Client: The target is the molybdopterin synthase sulfur carrier subunit from Planctomycetota: MQDNAMQIDPTPLARGNATLRISLFAGMADLAGCRAVEIEWAGGSVALLRSSLAAALPAIEPLLGRSAVAVGGVYATNEATVPCDAEVAIIPPVSGG

The starting nanobody, numbered sequentially along its chain, is: EVQLQESGGGLVQAGGSLRLSCAASGRTSSILFMGWFRQAPGKEREFVAEIDWKKGDTYYADSVKGRFTISRDNAKNTVYLQMNSLKPEDTAVYYCAAAVAGRRVRWYWGQGTQVTVSS

Consultant: All structures and binding outcomes here are computed predictions, not laboratory measurements.

Client: The first candidate is L32I. The binder's L32, in CDR1, only grazes the target's S51. Does the mutation enhance binding?

Consultant: No, predicted binding falls sharply, and the complex cannot be modelled reliably. So faint a contact doesn't explain that. Branching closer to the backbone might disturb the loop's shape.

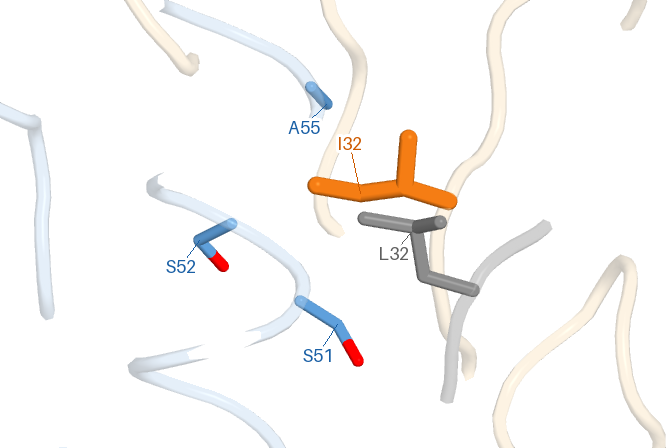
L32I near the target's S51, S52 and A55, with the old side chain gray, the new one orange and target residues blue. Each close-up shows one of several predicted models, with close polar atoms joined by dashes; the text follows the consensus of the predictions, so the two can differ.

Client: The binder's Y59, in CDR2, lies against the target's S45, A47, N78 and E79, while V105, in CDR3, touches the target's S52. If Y59Q and V105H were the only differences, would binding remain the same?

Consultant: No, it is predicted to drop steeply, with no dependable placement on the target. Either the lost aromatic ring or the bulkier residue at 105 could be responsible.

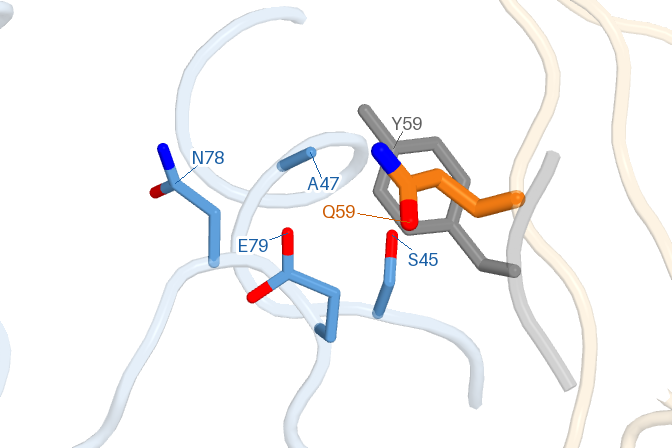
Y59Q with the target's S45, A47, N78 and E79.

Client: Evaluate Y59K alone, replacing that same ring: better binder, worse binder, or equivalent?

Consultant: A much worse binder in the prediction, with no clear binding mode. Lysine could in principle pair with the target's E79, but a flexible chain probably cannot replace tyrosine's broad face.

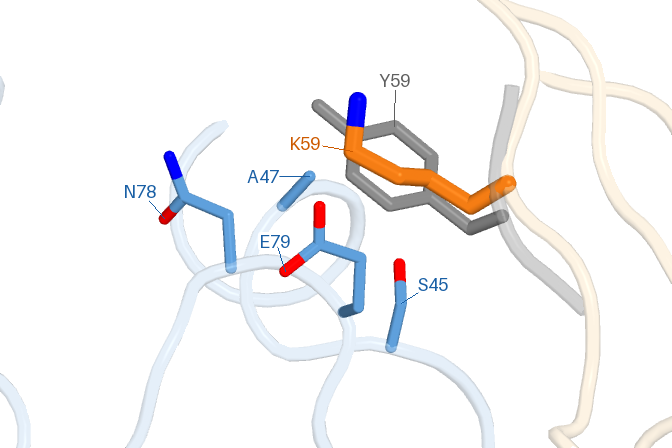
Y59K with the target's S45, A47, N78 and E79.

Client: The binder's F33, in CDR1, rests on A47 and L48 in a target helix. Does F33Q enhance binding?

Consultant: No, it greatly reduces predicted binding. Q33 still reaches L48 but leaves A47, and the binder's E50 loses both its contact with G44 and its hydrogen bond to the S45 backbone. A polar amide may sit poorly against this nonpolar patch.

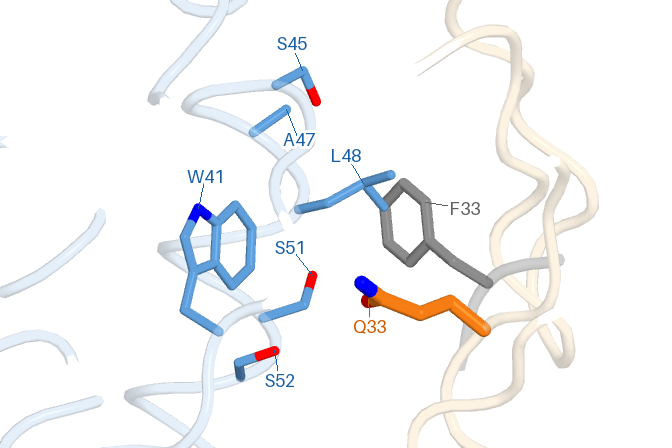
F33Q among target residues including S45, A47, L48 and S51.

Client: If F33L were the only difference, putting leucine by A47 and L48, would binding remain the same?

Consultant: No, the model expects a large decrease and gives no trustworthy arrangement. Hydrophobicity alone is evidently not enough here, so shape probably matters.

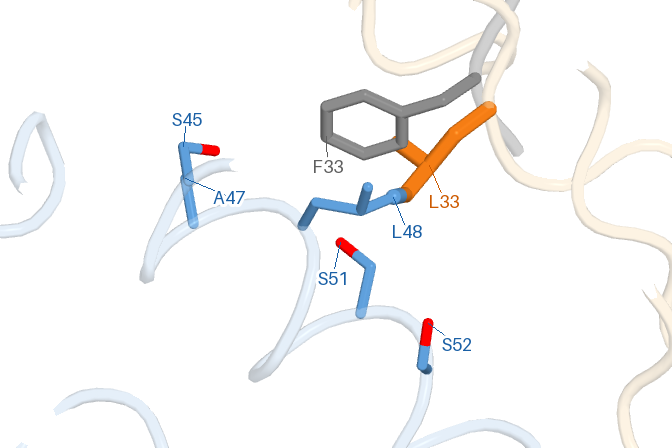
F33L near the target's A47, L48, S51 and S52.

Client: Evaluate F33Y with E50A. The binder's E50, in CDR2, touches the target's G44 and L48 and hydrogen-bonds to both the side chain and backbone of S45. Better, worse, or equivalent?

Consultant: Far worse by prediction, and the docking is uncertain. Alanine cannot make those hydrogen bonds, and tyrosine's hydroxyl might crowd the helix, but this pair doesn't separate the effects.

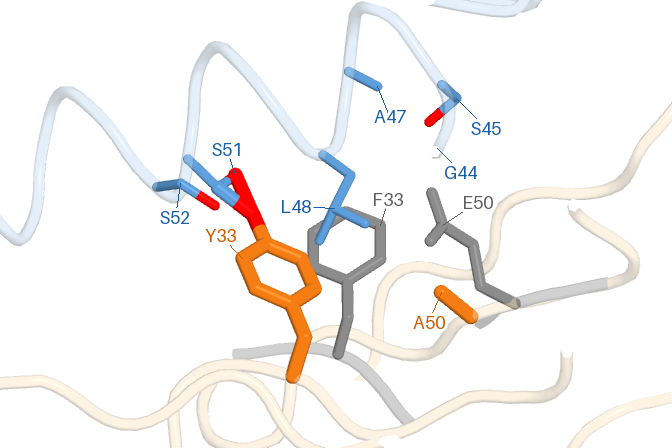
F33Y and E50A near the target's G44, S45, A47 and L48.

Client: Back at the binder's L32, with its light touch on S51, does L32S enhance binding?

Consultant: No, computed binding is much weaker, without a reliable complex. With both isoleucine and serine faring badly, leucine may be supporting CDR1 in a way its target contacts don't reveal.

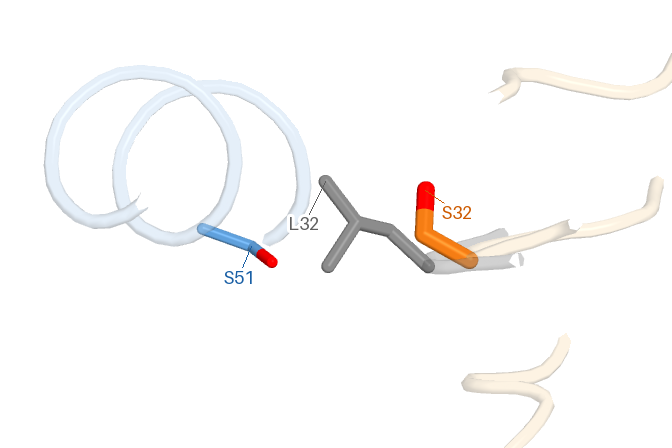
L32S beside the target's S51.

Client: If Y59H were the only difference, changing the ring that spans S45, A47, N78 and E79, would binding remain the same?

Consultant: No, it is predicted to decrease. H59 keeps S45 and E79 but loses A47 and N78. The binder's F47 picks up the target's T81, while E50 loses G44. The loss is milder than with lysine, perhaps because a smaller ring covers part of tyrosine's footprint.

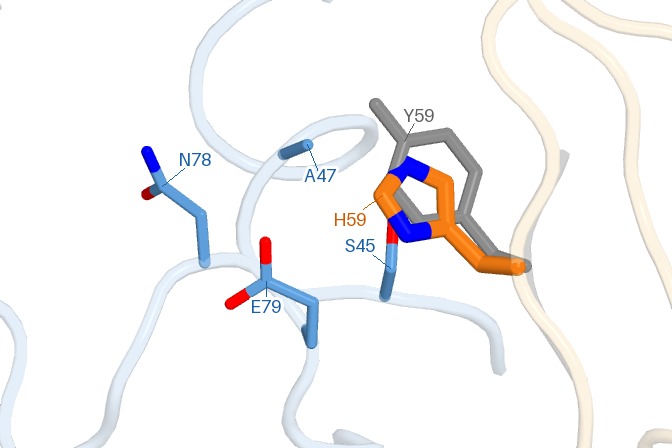
Y59H with the target's S45, A47, N78 and E79.

Client: Evaluate Y59T, at the same patch: better, worse, or equivalent?

Consultant: A far worse binder as modelled, with no settled position on the target. Threonine keeps a hydroxyl but is probably too short to bridge the patch.

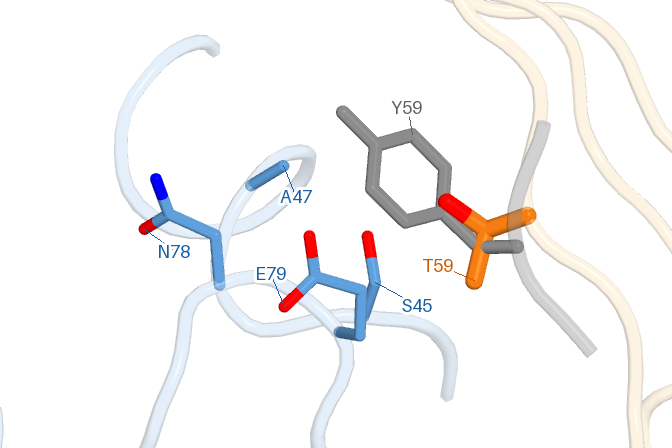
Y59T with the target's S45, A47, N78 and E79.

Client: In the binder's CDR3, A99 just brushes the target's L48, and V105 meets S52. Does A99F with V105A enhance binding?

Consultant: No, predicted binding drops heavily, and no credible complex emerges. Phenylalanine may not fit at 99, or alanine may give up useful contact at 105. Neither can be singled out.

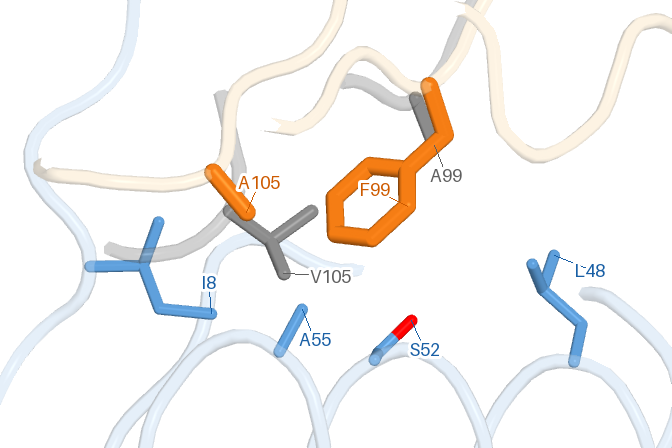
V105A and A99F near the target's I8, L48, S52 and A55.

Client: If Y59I were the only difference, facing S45, A47, N78 and E79, would binding remain the same?

Consultant: No, a large decrease is predicted, again without a dependable docking. This partly polar surface seems to call for a flat ring more than for hydrophobic bulk.

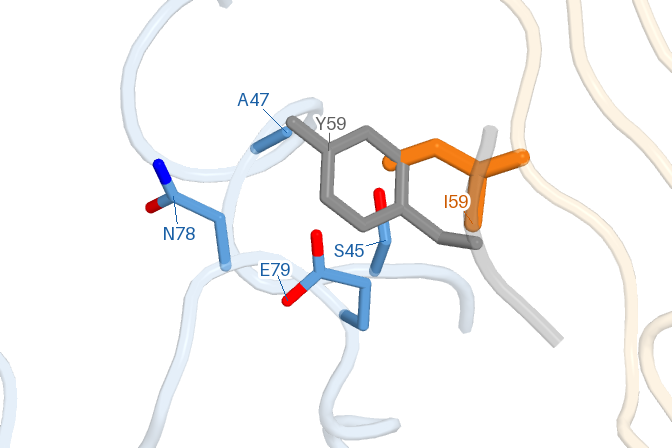
Y59I with the target's S45, A47, N78 and E79.

Client: Evaluate E50D, which shortens the binder residue that touches G44 and L48 and hydrogen-bonds to S45. Better, worse, or equivalent?

Consultant: A better binder, according to the prediction. D50 keeps the hydrogen bonds to the side chain and backbone of S45, though it gives up G44 and L48, and the binder's F47 gains T81. The shorter acid may hold the same bonds with less crowding. E50D enters the working design.

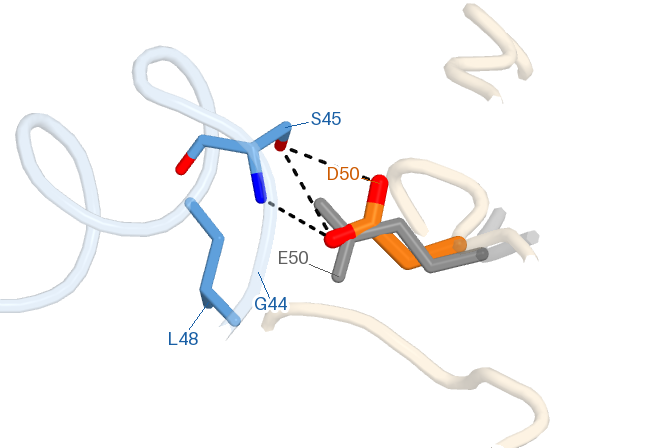
E50D with the target's G44, S45 and L48.

Client: With D50 in place, does F33G enhance binding? It removes the binder's ring from A47 and L48.

Consultant: Yes, it enhances predicted binding. G33 hardly reaches L48, but other contacts appear: the binder's D52 hydrogen-bonds to S51, its K54 forms a salt bridge with E61, and its W107 backbone bonds to E40. Glycine may provide room or flexibility for the loops to settle, which glutamine and leucine would not, although those were tried alongside E50. The working design now carries E50D and F33G.

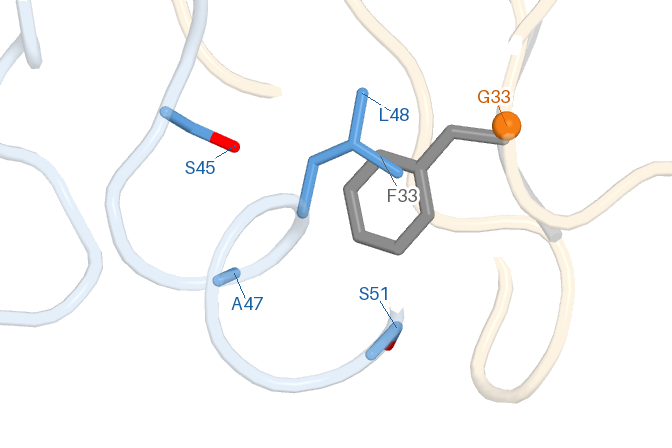
F33G near the target's S45, A47, L48 and S51.

Client: Neither the binder's M34, in CDR1, nor its D57, in CDR2, makes steady target contact. If M34V and D57G were the only differences from the working design, would binding remain the same?

Consultant: No, it is predicted to increase. Neither new residue makes steady contact either. The binder's D50 now nestles against S45, while its R45 loses a contact with the target's A42. The benefit is presumably indirect, perhaps through loop shape, and can't be assigned to either mutation. Both join the working design.

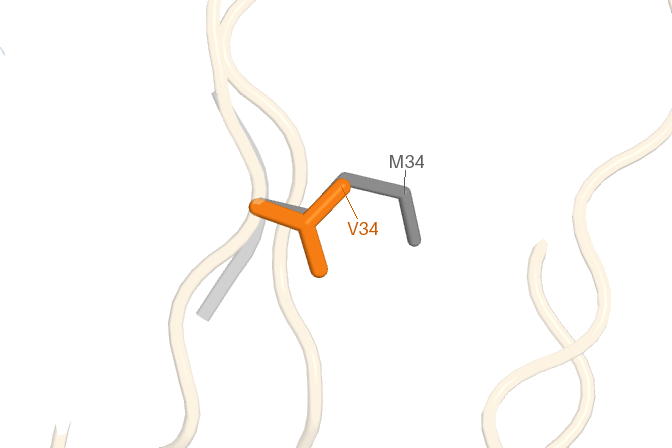
M34V, with no target residue close enough to be drawn.

Client: Evaluate G33R, where the binder's glycine barely reaches L48: better, worse, or equivalent?

Consultant: Much worse in the prediction, with no reliable binding mode. A long, charged side chain likely fills the space glycine freed and suits the nonpolar A47 and L48 poorly.

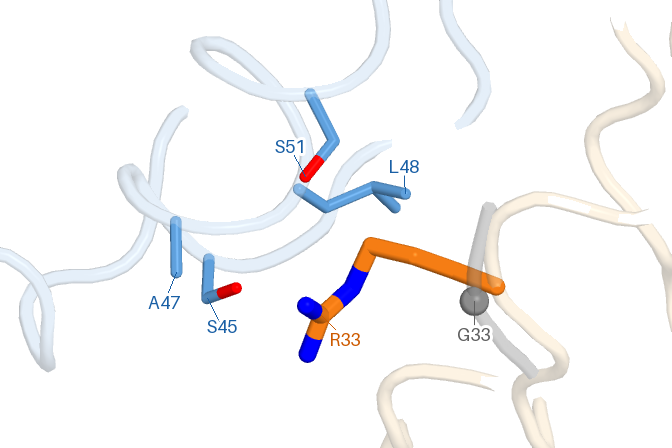
G33R near the target's S45, A47, L48 and S51.

Client: The binder's Y59 still covers S45, A47, N78 and E79, and V105 still touches S52. Does Y59R with V105Y enhance binding?

Consultant: No, it strongly reduces computed binding and leaves the placement unresolved. That fits the other losses of Y59, though a large ring at 105 could also contribute.

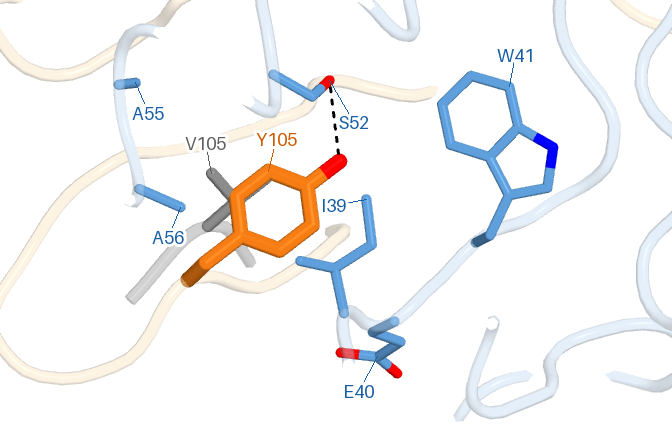
V105Y near target residues including E40, W41, S52 and A55.

Client: The binder's D50 hydrogen-bonds to the side chain and backbone of S45 and now touches S45 and L48. If D50H were the only difference, would binding remain the same?

Consultant: No, the model expects a decrease. H50 contacts G44, S45 and L48 and still bonds to the S45 side chain, but the backbone bond is gone, as is the bond from the binder's D52 to S51. A compact carboxylate seems to serve this loop better than a ring touching more of it.

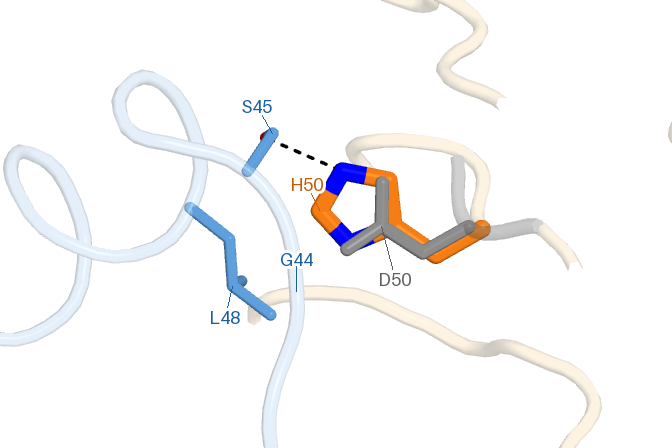
D50H with the target's G44, S45 and L48, the old binder laid onto the new pose.

Client: Evaluate W107F. The binder's W107, in CDR3, lies against the target's N17, E40, W41, A42 and L48, and both its side chain and backbone hydrogen-bond to E40. Better, worse, or equivalent?

Consultant: A worse binder, as predicted. F107 keeps contact with E40, W41 and A42, its backbone bonds to N17 and E40, and the binder's R106 gains contact with E40. However, it no longer lies against N17 or L48, and the side-chain bond to the E40 backbone disappears. Tryptophan's larger ring and its NH donor probably both matter.

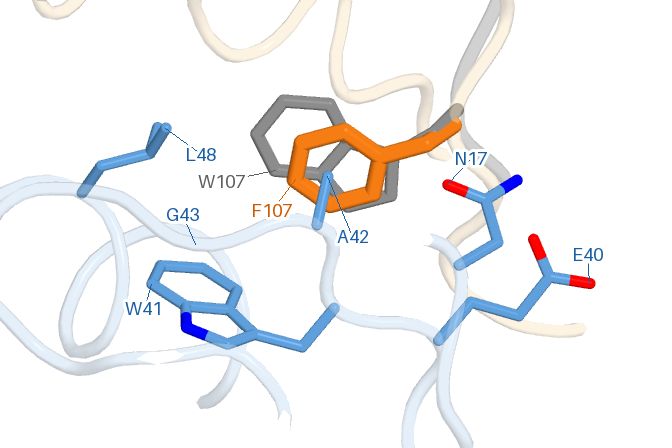
W107F with the target's N17, E40, W41, A42 and L48.

Client: Which design is best overall?

Consultant: The working design with F33G, M34V, E50D and D57G. It is predicted to bind far better than the start, with a confidently modelled interface. Its sequence is: EVQLQESGGGLVQAGGSLRLSCAASGRTSSILGVGWFRQAPGKEREFVADIDWKKGGTYYADSVKGRFTISRDNAKNTVYLQMNSLKPEDTAVYYCAAAVAGRRVRWYWGQGTQVTVSS

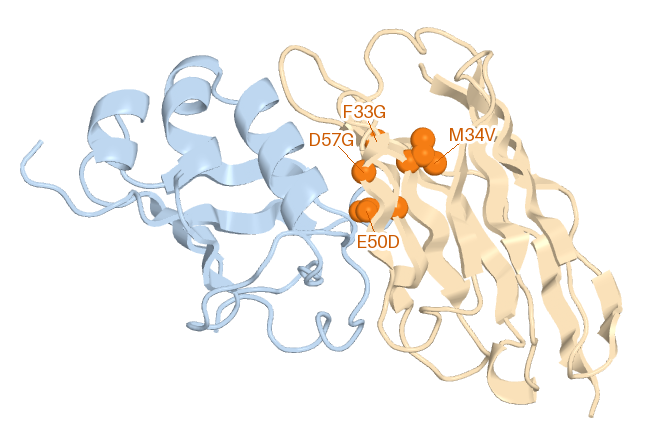
The whole final complex, target pale blue and binder pale orange, with side chains that differ from the start as orange spheres.

Client: What does this target want from a binder?

Consultant: The predictions favor tyrosine at binder position 59, across the target's S45, A47, N78 and E79, and tryptophan at 107, against the E40–W41 strand and L48. Between them they favor a short acid at 50, bonding to S45. Glycine is preferred at 33 in that setting, where it accompanies a hydrogen bond from the binder's D52 to S51. Leucine is best kept at 32, where it ends up against A55, and V34 with G57 is favored as a pair.

The binder's framework also contributes in the final model, though it was never varied: F37 meets A42 and G43, F47 meets G44 and T81, R45 bonds to the backbone of G16 and A42, and W109 bonds to N17. In CDR3, R106 forms a salt bridge with E40, and V105 touches S52, but 105 was only changed in pairs, so its needs remain uncertain.

The predictions argue against smaller rings at 59 or 107, nonaromatic residues at 59, histidine at 50, isoleucine or serine at 32, and glutamine, leucine or arginine at 33.